# Editing a minibinder against an HTH arsR-type domain-containing protein

Target sequence: MNAMDVALICKALGDANRLEIVQMLSDGEKCGCKLLERFEITQPTLSHHMKILVGCGLVNDRKEGKWHHYSLNCETLMNYKHFIESLTCLGCGDGDCCK

Starting binder, 94 residues: GEEEEEELEELEELLEFLEQLIELLKEALELAKRGKAIKSFAEKFHHVYHENGYKYDEEYYEYFATSSAEEIEKFIREYEKEYEKTREKRDRLS

Here is the predicted structure of the unmutated complex.
């Protein structure tokens, strides 16, 4: 996962509602109706947030009948976390950055 | 900078989307007040979603098609509240 992909994910997570949606999906797949029950947002605004989360690859959209079901993309999340974990402070790799 | 311009563009797209839906709801409200059928507006809502690149839950708007004028007024108030919150967020960035 390169820095451009990571930047897109960072932009997607730069909204409190989108962060909470990702947290809710960590429990498993949920339909849009379940997400609406939790948030004080309208369905059009949920669709907007989901477009962004799906577009950056963090969220999978599965249509079942007339309903959309959303889940976290585990591979994308893992790769994002690995990129972030690779970021280190100068001189703090082994805990010697502070005297 | 470029990141602020991208966020502003995102918010402007959402504002335009909400405005289009609110306009459709107001048209549907006038028909509902006269006791006229509003199920044709489900296709108009779907079209607005599609034009803006958003996914559309058909079951949600099928419920709308049987809504009373009072229920439509509630949708309008909720969407207008969302519009104002989004506009305030956009204004803080400008």
């Amino acid at each position: 996962m390169n820095a451009m992909d990571v930047a897109l994910i960072c932009k997607a997570l730069g909204d409190a509602n989108r962060l909470e949606i990702v947290q809710m999906l960590s429990d498993g797949e949920k339909c849009g109706c379940k997400l609406l029950e939790r948030f004080e947002i309208t369905q059009p605004t949920l669709s907007h947030h989901m477009k962004i989360l799906v577009g950056c690859g963090l969220v999978n959209d599965r249509k079942e009948g007339k309903w959309h079901h959303y889940s976290l993309n585990c591979e994308t999340l893992m790769n994002y976390k690995h990129f972030i974990e690779s970021l280190t402070c100068l001189g703090c790799g082994d805990g010697d950055c502070c005297k | 900078g470029e990141e602020e311009e991208e966020e502003l563009e995102e918010l402007e797209e959402l504002l335009e989307f909400l405005e289009q839906l609110i306009e459709l709801l107001k048209e549907a409200l006038e028909l509902a007040k006269r006791g006229k059928a509003i199920k044709s507006f489900a296709e108009k809502f779907h079209h607005v979603y599609h034009e803006n690149g958003y996914k559309y839950d058909e079951e949600y708007y099928e419920y709308f098609a049987t809504s009373s004028a009072e229920e439509i007024e509630k949708f309008i108030r909720e969407y207008e509240k969302e519009y104002e919150k989004t506009r305030e967020k956009r204004d803080r960035l400008s």

All structures and outcomes here come from prediction, not measurement, and real binding may differ.

## The binder's central loop and helix 3

The first mutant combines D57N and E62I. Binder D57, in the loop before helix 3, hydrogen-bonds to the backbone of target H68, while E62, in helix 3, forms a salt bridge with target K66. My note on this pair: probably a worse binder, by prediction.

N57 only grazes target K66 and H68, and I62 hardly reaches K66. Both edits remove a negative charge beside a basic stretch of the target, and either could explain the loss. The starting design remains the current lead.

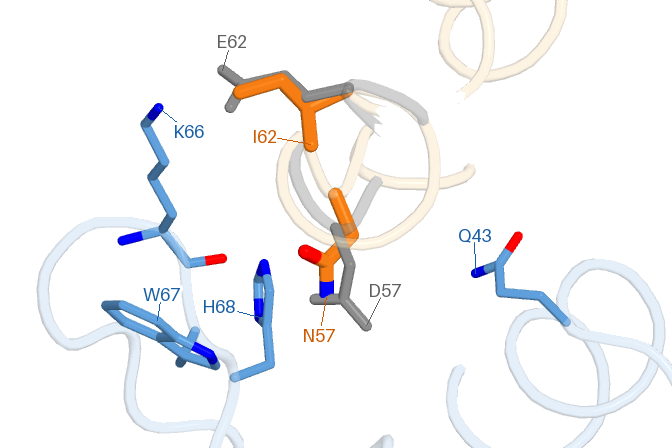
D57N and E62I with target Q43, K66, W67 and H68, showing old side chains in gray, new ones in orange and target residues in blue. These views use one predicted model apiece and draw its polar contacts as dashes; a bond that most other predictions lack is treated as absent in the text.

Y54F removes the hydroxyl from a loop tyrosine that rests against target S47, H48 and K51 and hydrogen-bonds to H48. Compared with the current lead, it is predicted to reduce affinity.

The ring keeps its neighbours but cannot make the hydrogen bond, and binder E10 loses its own bond to H48. The hydroxyl seems to help organize polar contacts around this histidine.

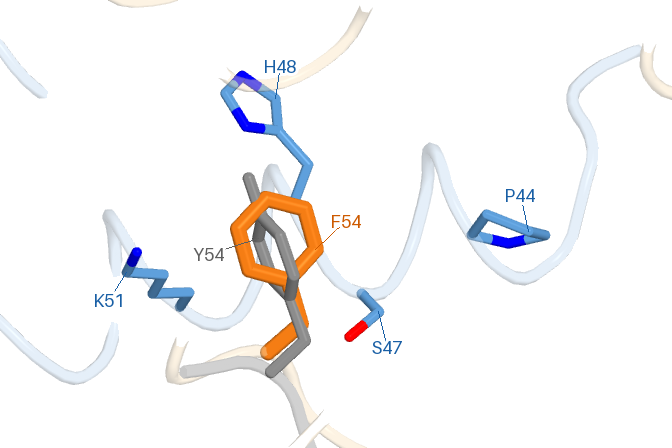
Y54F with target P44, S47, H48 and K51.

## Target H48, T42 and H68

L14S changes a helix 1 leucine that lies against target H48. The target is expected to associate far less readily with this mutant than with the current lead.

No reliable bound arrangement emerges. Serine is small, polar and less suited to a helix, so it may both uncover the histidine and loosen helix 1.

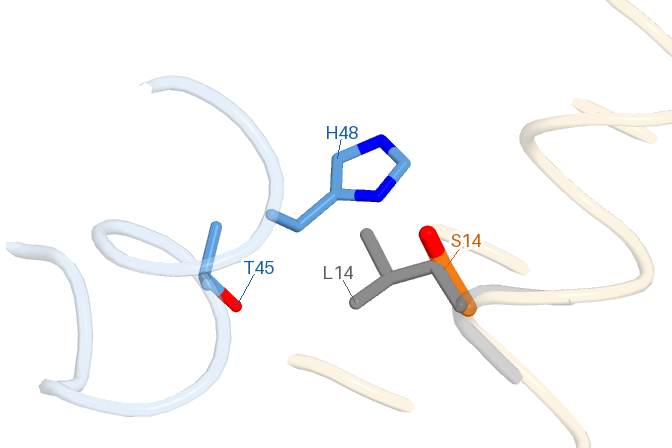
L14S overlaid on the earlier design's pose, with target T45 and H48.

The next mutant carries E58M and E82P. Binder E58, in helix 3, touches target K66. E82, in helix 4, sits against target T42 and T45 and hydrogen-bonds to the T42 backbone. Predicted affinity goes down sharply.

The binder cannot be placed with confidence. Proline cannot replace the glutamate's hydrogen bond and tends to break helices, so it is the likelier cause, though E58M is not tested alone.

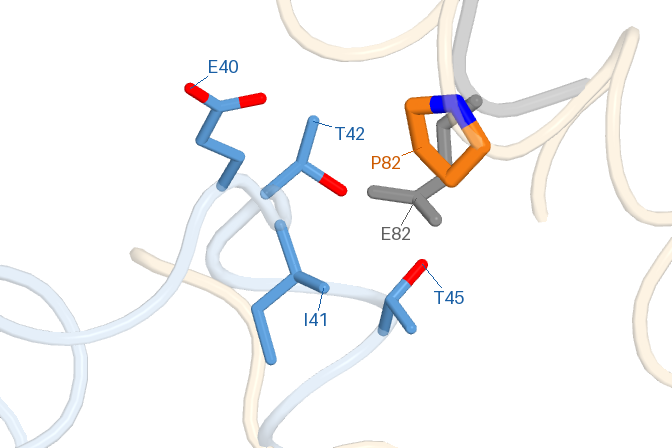
E82P overlaid on the earlier design's pose, with target E40, I41, T42 and T45.

Y54F now comes with Y56V. Binder Y54 hydrogen-bonds to target H48, and its loop neighbour Y56 only brushes target H68. My read of the prediction: probably a loss in affinity.

V56 makes a backbone hydrogen bond to H68, and binder E13 gains a salt bridge with target K51. However, H48 again loses its bonds to binder positions 54 and 10, and E62 no longer rests on target K66. The new contacts apparently do not make up for these losses.

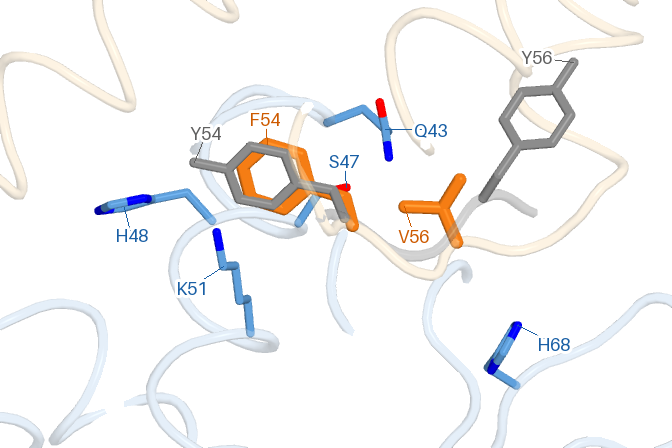
Y54F and Y56V with target Q43, S47, H48, K51 and H68.

L14I and E82R alter the leucine against target H48 and the glutamate bonded to the target T42 backbone. Introducing them into the binder lowers its predicted affinity by a large margin.

There is no trustworthy complex to inspect. Isoleucine branches close to the backbone and may fit poorly, while arginine cannot accept a hydrogen bond as glutamate does. Their effects cannot be separated.

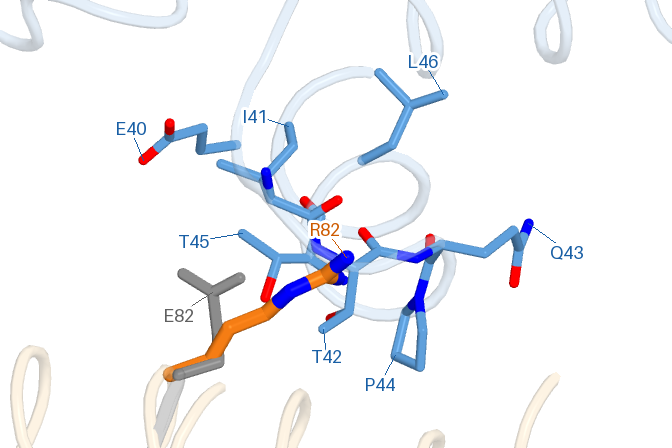
E82R overlaid on the earlier design's pose, with target E40, I41, T42, Q43, P44, T45 and L46.

K55W and Y79W add tryptophans to the loop and helix 4. Binder K55 forms a salt bridge with target D61 and touches H68, while Y79 covers target T42 and P44. My note: probably a neutral change in predicted binding.

W55 gives up the salt bridge, lies against target M50, H68 and Y70, and hydrogen-bonds to Y70. W79 keeps the tyrosine's partners. Binder D57 and E82 lose their bonds to the target backbone, so gains and losses may cancel. Neither edit is carried forward.

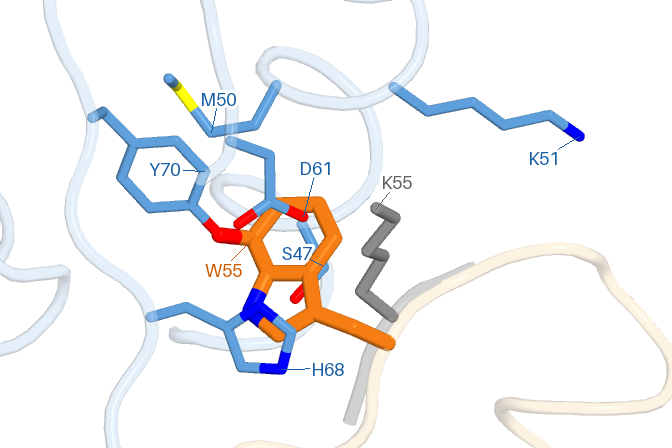
K55W with target S47, M50, K51, D61, H68 and Y70.

## Target P44 and its surroundings

F17H replaces a helix 1 phenylalanine that sits on target P44, as binder L18 and L21 also do. Against the current lead, it is predicted to reduce affinity greatly.

This single edit leaves the docking uncertain. Proline's ring offers a nonpolar surface that suits aromatic side chains, and the smaller, more polar histidine probably covers it poorly.

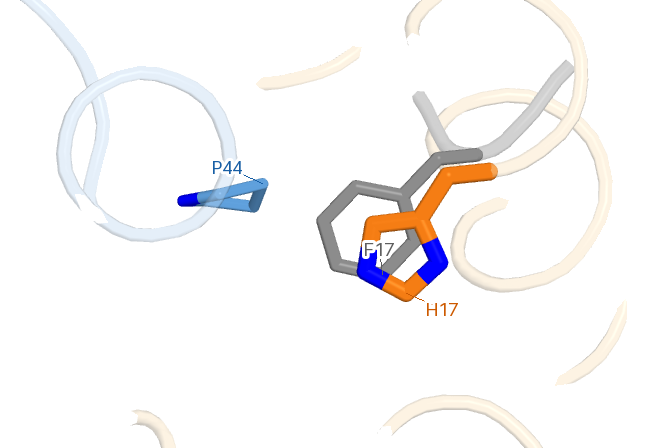
F17H with target P44.

F17E and Y79A change both the phenylalanine on target P44 and the tyrosine spanning T42 and P44. This mutant is expected to associate much less readily than the current lead.

No convincing binding mode appears. A charge beside the proline and a gap where the tyrosine stood could each do harm.

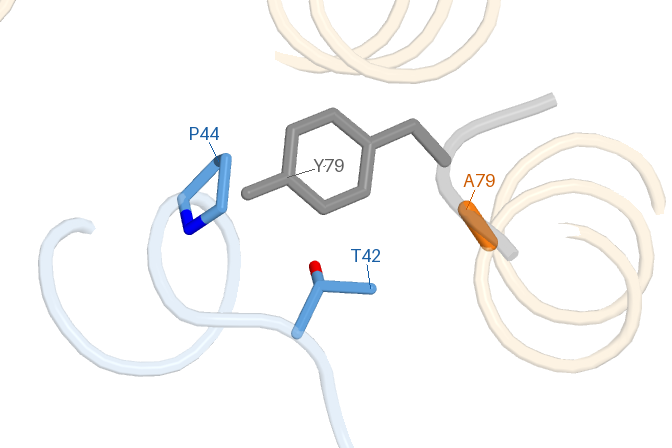
Y79A with target T42 and P44.

F17H returns with Y54D, changing the rings that meet target P44 and H48, respectively. Predicted affinity falls steeply.

The binder's position is again unresolved. Aspartate lacks the tyrosine's reach and flat surface, but F17H alone already gives this result, so the pair says little about Y54D.

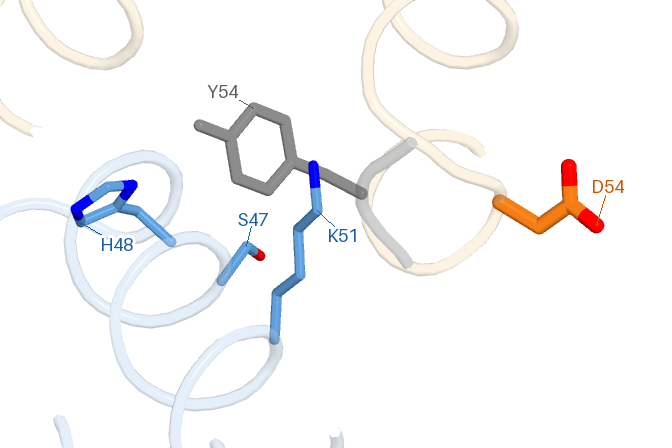
Y54D overlaid on the earlier design's pose, with target S47, H48 and K51.

E62Q and E82P replace the glutamates that pair with target K66 and the target T42 backbone. My read of the prediction: probably a large loss in affinity.

The complex is too uncertain to show contacts. Both mutants containing E82P behave this way, which points toward the proline without clearing E62Q. The starting design is still the current lead.

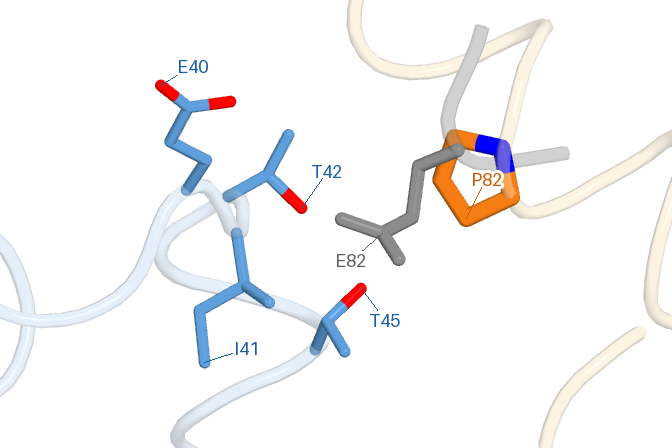
E82P with target E40, I41, T42 and T45.

## Binder helix 2 and the target's T42 to K51 stretch

E3L and N52R come together. Binder E3, in helix 1, has no lasting target contact, and N52, in helix 2, makes a backbone hydrogen bond to target K51. Introducing the pair raises predicted affinity.

L3 stays clear of the target, and R52 keeps the same bond. Elsewhere, binder Y49 now touches target S47 and K85 bonds to the backbone of target E40, although binder E10 comes near the like-charged target D15. The edited residues' contacts do not explain the gain, which may reflect a small shift in seating. Both edits enter the current lead.

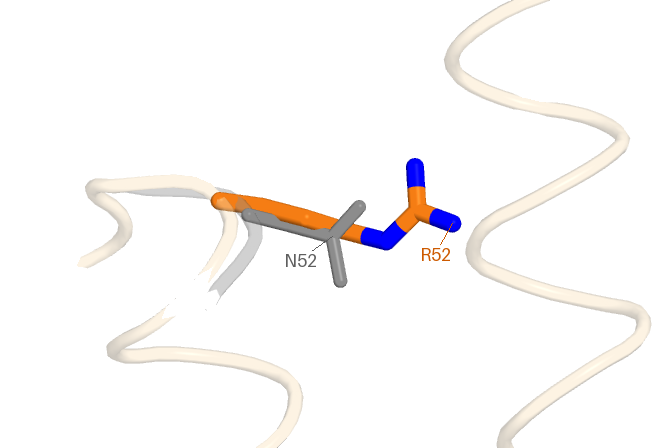
N52R, with no target residue close enough to draw.

E78L and E82S both lie in helix 4. In the current lead, E78 skims target T42, while E82 nestles against target I41, T42 and T45 and hydrogen-bonds to the threonines. My note: probably a worse binder, as modelled.

L78 remains marginal, and S82 keeps only a hydrogen bond to T45. Binder E6, L14 and K85 lose contacts with target K11, T45 and E40, respectively, though E13 gains a salt bridge with target K51. Serine is probably too short to do the glutamate's job, but E78L may contribute.

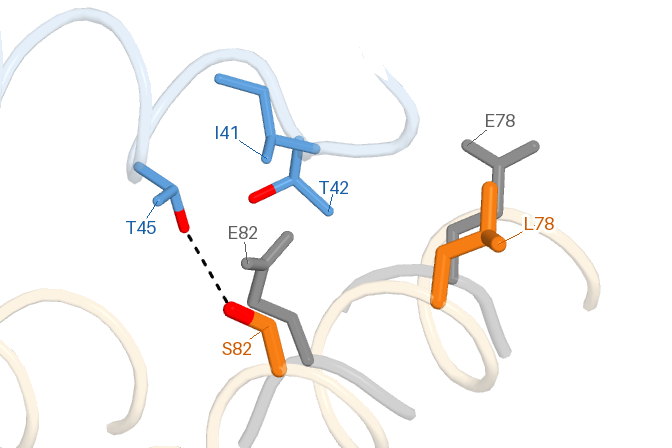
E82S and E78L with target I41, T42 and T45.

Y54F is tried on the current lead, where the tyrosine still touches target S47, H48 and K51 and bonds to H48. It is predicted to reduce affinity here too.

F54 loses the hydrogen bond and the S47 contact, and binder E6, Y49 and K85 also lose contacts. The missing bond from position 54 to H48 is common to every Y54F mutant, which strengthens the case for the hydroxyl.

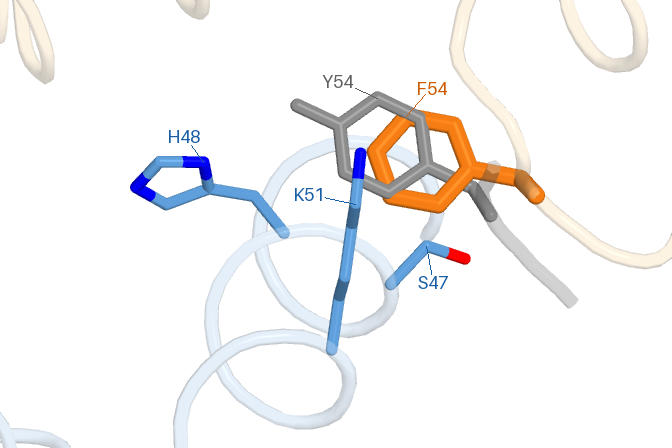
Y54F with target S47, H48 and K51.

E13D shortens a helix 1 glutamate that only just reaches target K51. The resulting binder is expected to associate less readily than the current lead.

D13 forms a salt bridge with K51, and binder loop residues 55 to 57 gain hydrogen bonds to target Q43 and H68. Yet binder E10, while moving away from target D15, loses its salt bridge with target R18, and E6 no longer lies against target K11. These losses, or aspartate's poorer fit in a helix, may outweigh the gains.

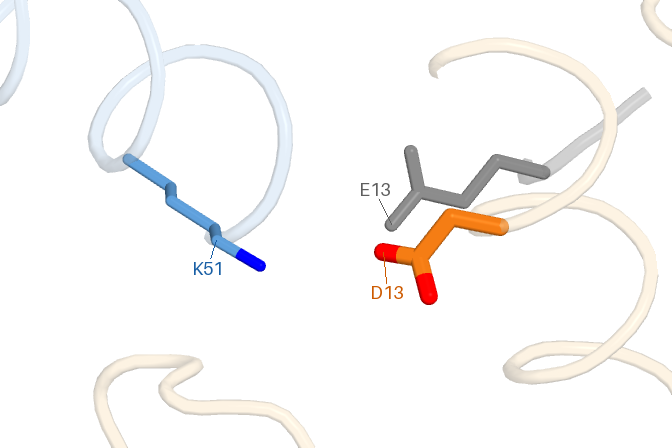
E13D with target K51.

H46F changes a helix 2 histidine that makes no consistent contact with the target. Predicted affinity goes up.

F46 makes none either, and binder K85 loses its bond to target E40, so the contacts do not explain the result. Phenylalanine may steady the binder's own fold. H46F joins the current lead.

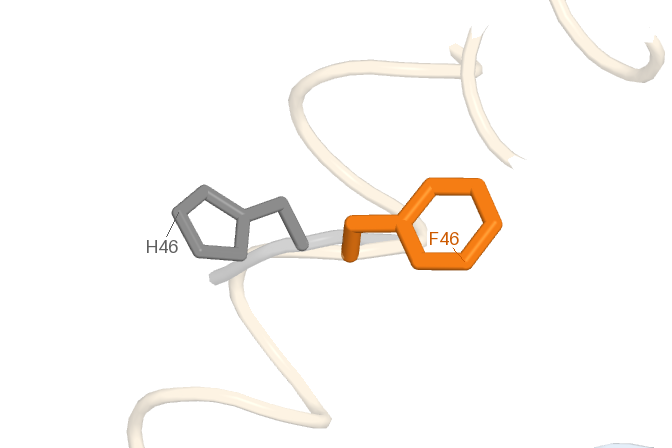
H46F, with no target residue near enough to show.

## Target Q43, P44 and W67

F17Y adds a hydroxyl to the binder ring resting on target P44. My read of the prediction: probably no real difference.

Y17 stays on the proline and hydrogen-bonds to its backbone, while binder L14 slips off target T45 and L18 off P44. Unlike histidine, tyrosine retains the six-membered ring, which may be why it is tolerated. The edit is not kept.

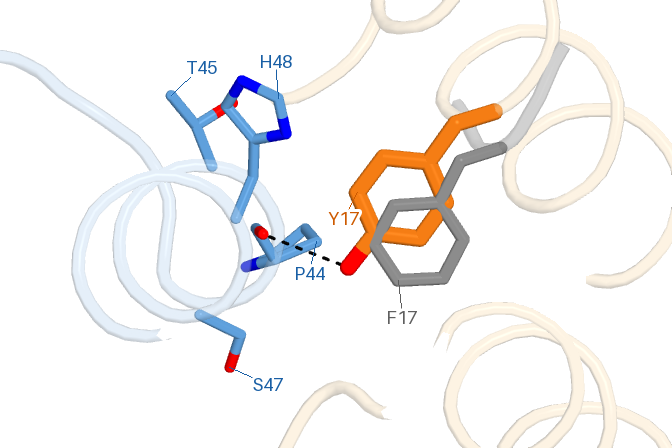
F17Y with target P44, T45, S47 and H48.

F17L and E59S change the ring on target P44 and a helix 3 glutamate lying against target W67. Introducing them lowers predicted affinity substantially.

Both new residues still touch the same partners. Binder E10 loses its bond to target H48, and E13 gains a salt bridge with K51. These shifts hardly explain so large a drop. A need for a full aromatic ring fits every variant at position 17, but E59S could share the blame.

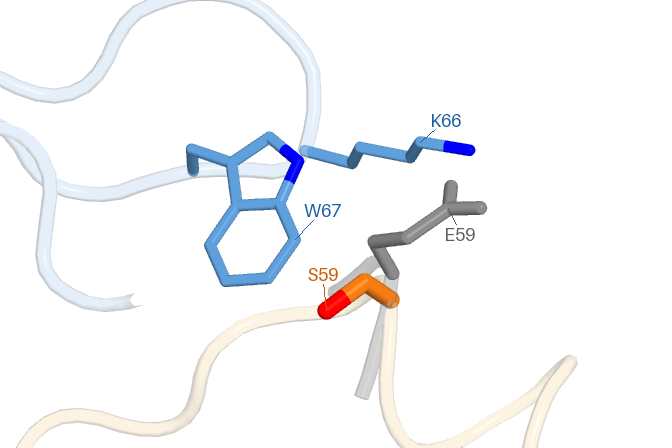
E59S with target K66 and W67.

Y60W and Y63Q both sit in helix 3. Binder Y60 leans on target Q43, and Y63 has no persistent target contact. My note: probably a better binder, by prediction.

W60 keeps the contact with Q43 and adds a hydrogen bond, while Q63 stays off the target. Tryptophan's broad ring and NH donor plausibly suit the glutamine's amide, although Y63Q could help indirectly. Both edits are carried forward.

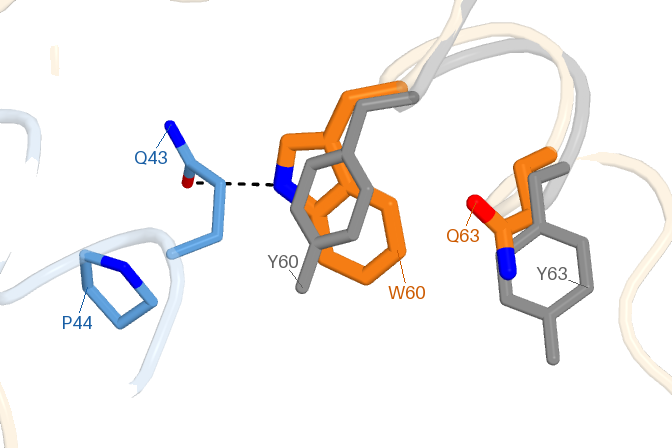
Y60W and Y63Q with target Q43 and P44.

## What the target wants from a binder

The best design carries E3L, H46F, N52R, Y60W and Y63Q. It is predicted to bind far better than the start, with a confidently modelled interface.

Its sequence: GELEEEELEELEELLEFLEQLIELLKEALELAKRGKAIKSFAEKFFHVYHERGYKYDEEWYEQFATSSAEEIEKFIREYEKEYEKTREKRDRLS

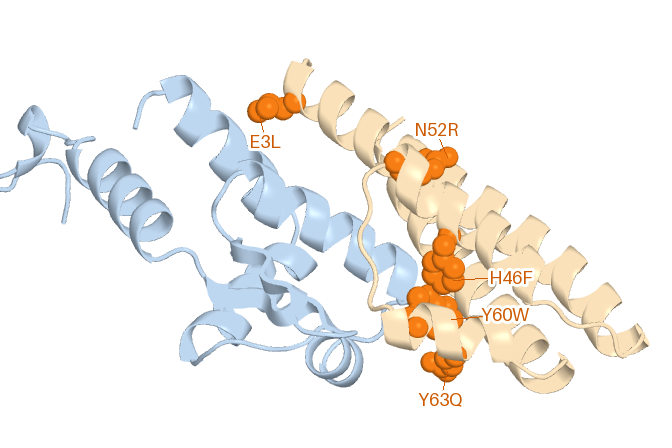
The whole final complex, with the target in pale blue, the binder in pale orange and side chains that differ from the start as orange spheres.

The predictions favor a largely nonpolar cover over target P44: phenylalanine or tyrosine at binder position 17, supported by L18, L21 and an aromatic residue at 79. At target H48 they favor leucine at binder position 14 and tyrosine at 54, hydroxyl included, with E10 supplying another hydrogen bond. Glutamate at 82 appears suited to target T42 and T45, and binder Y49 and W60 offer both rings and hydrogen bonds to target Q43.

Around this centre, the favored design pairs binder E6 with target K11, E10 with R18, E58 with K63, E62 with K66 and K89 with D15. Binder D57 holds the target H68 backbone. Few of these contacts are tested individually, and a new salt bridge to target K51 appears only in mutants that score worse overall. Positions away from the target also deserve attention, as H46F shows.

The predictions argue against histidine at 17, serine at 14, phenylalanine at 54 and aspartate at 13. On the weaker evidence of paired edits, they also argue against nonaromatic residues at 17, proline, arginine or serine at 82, and removing the charges at 57 and 62 together.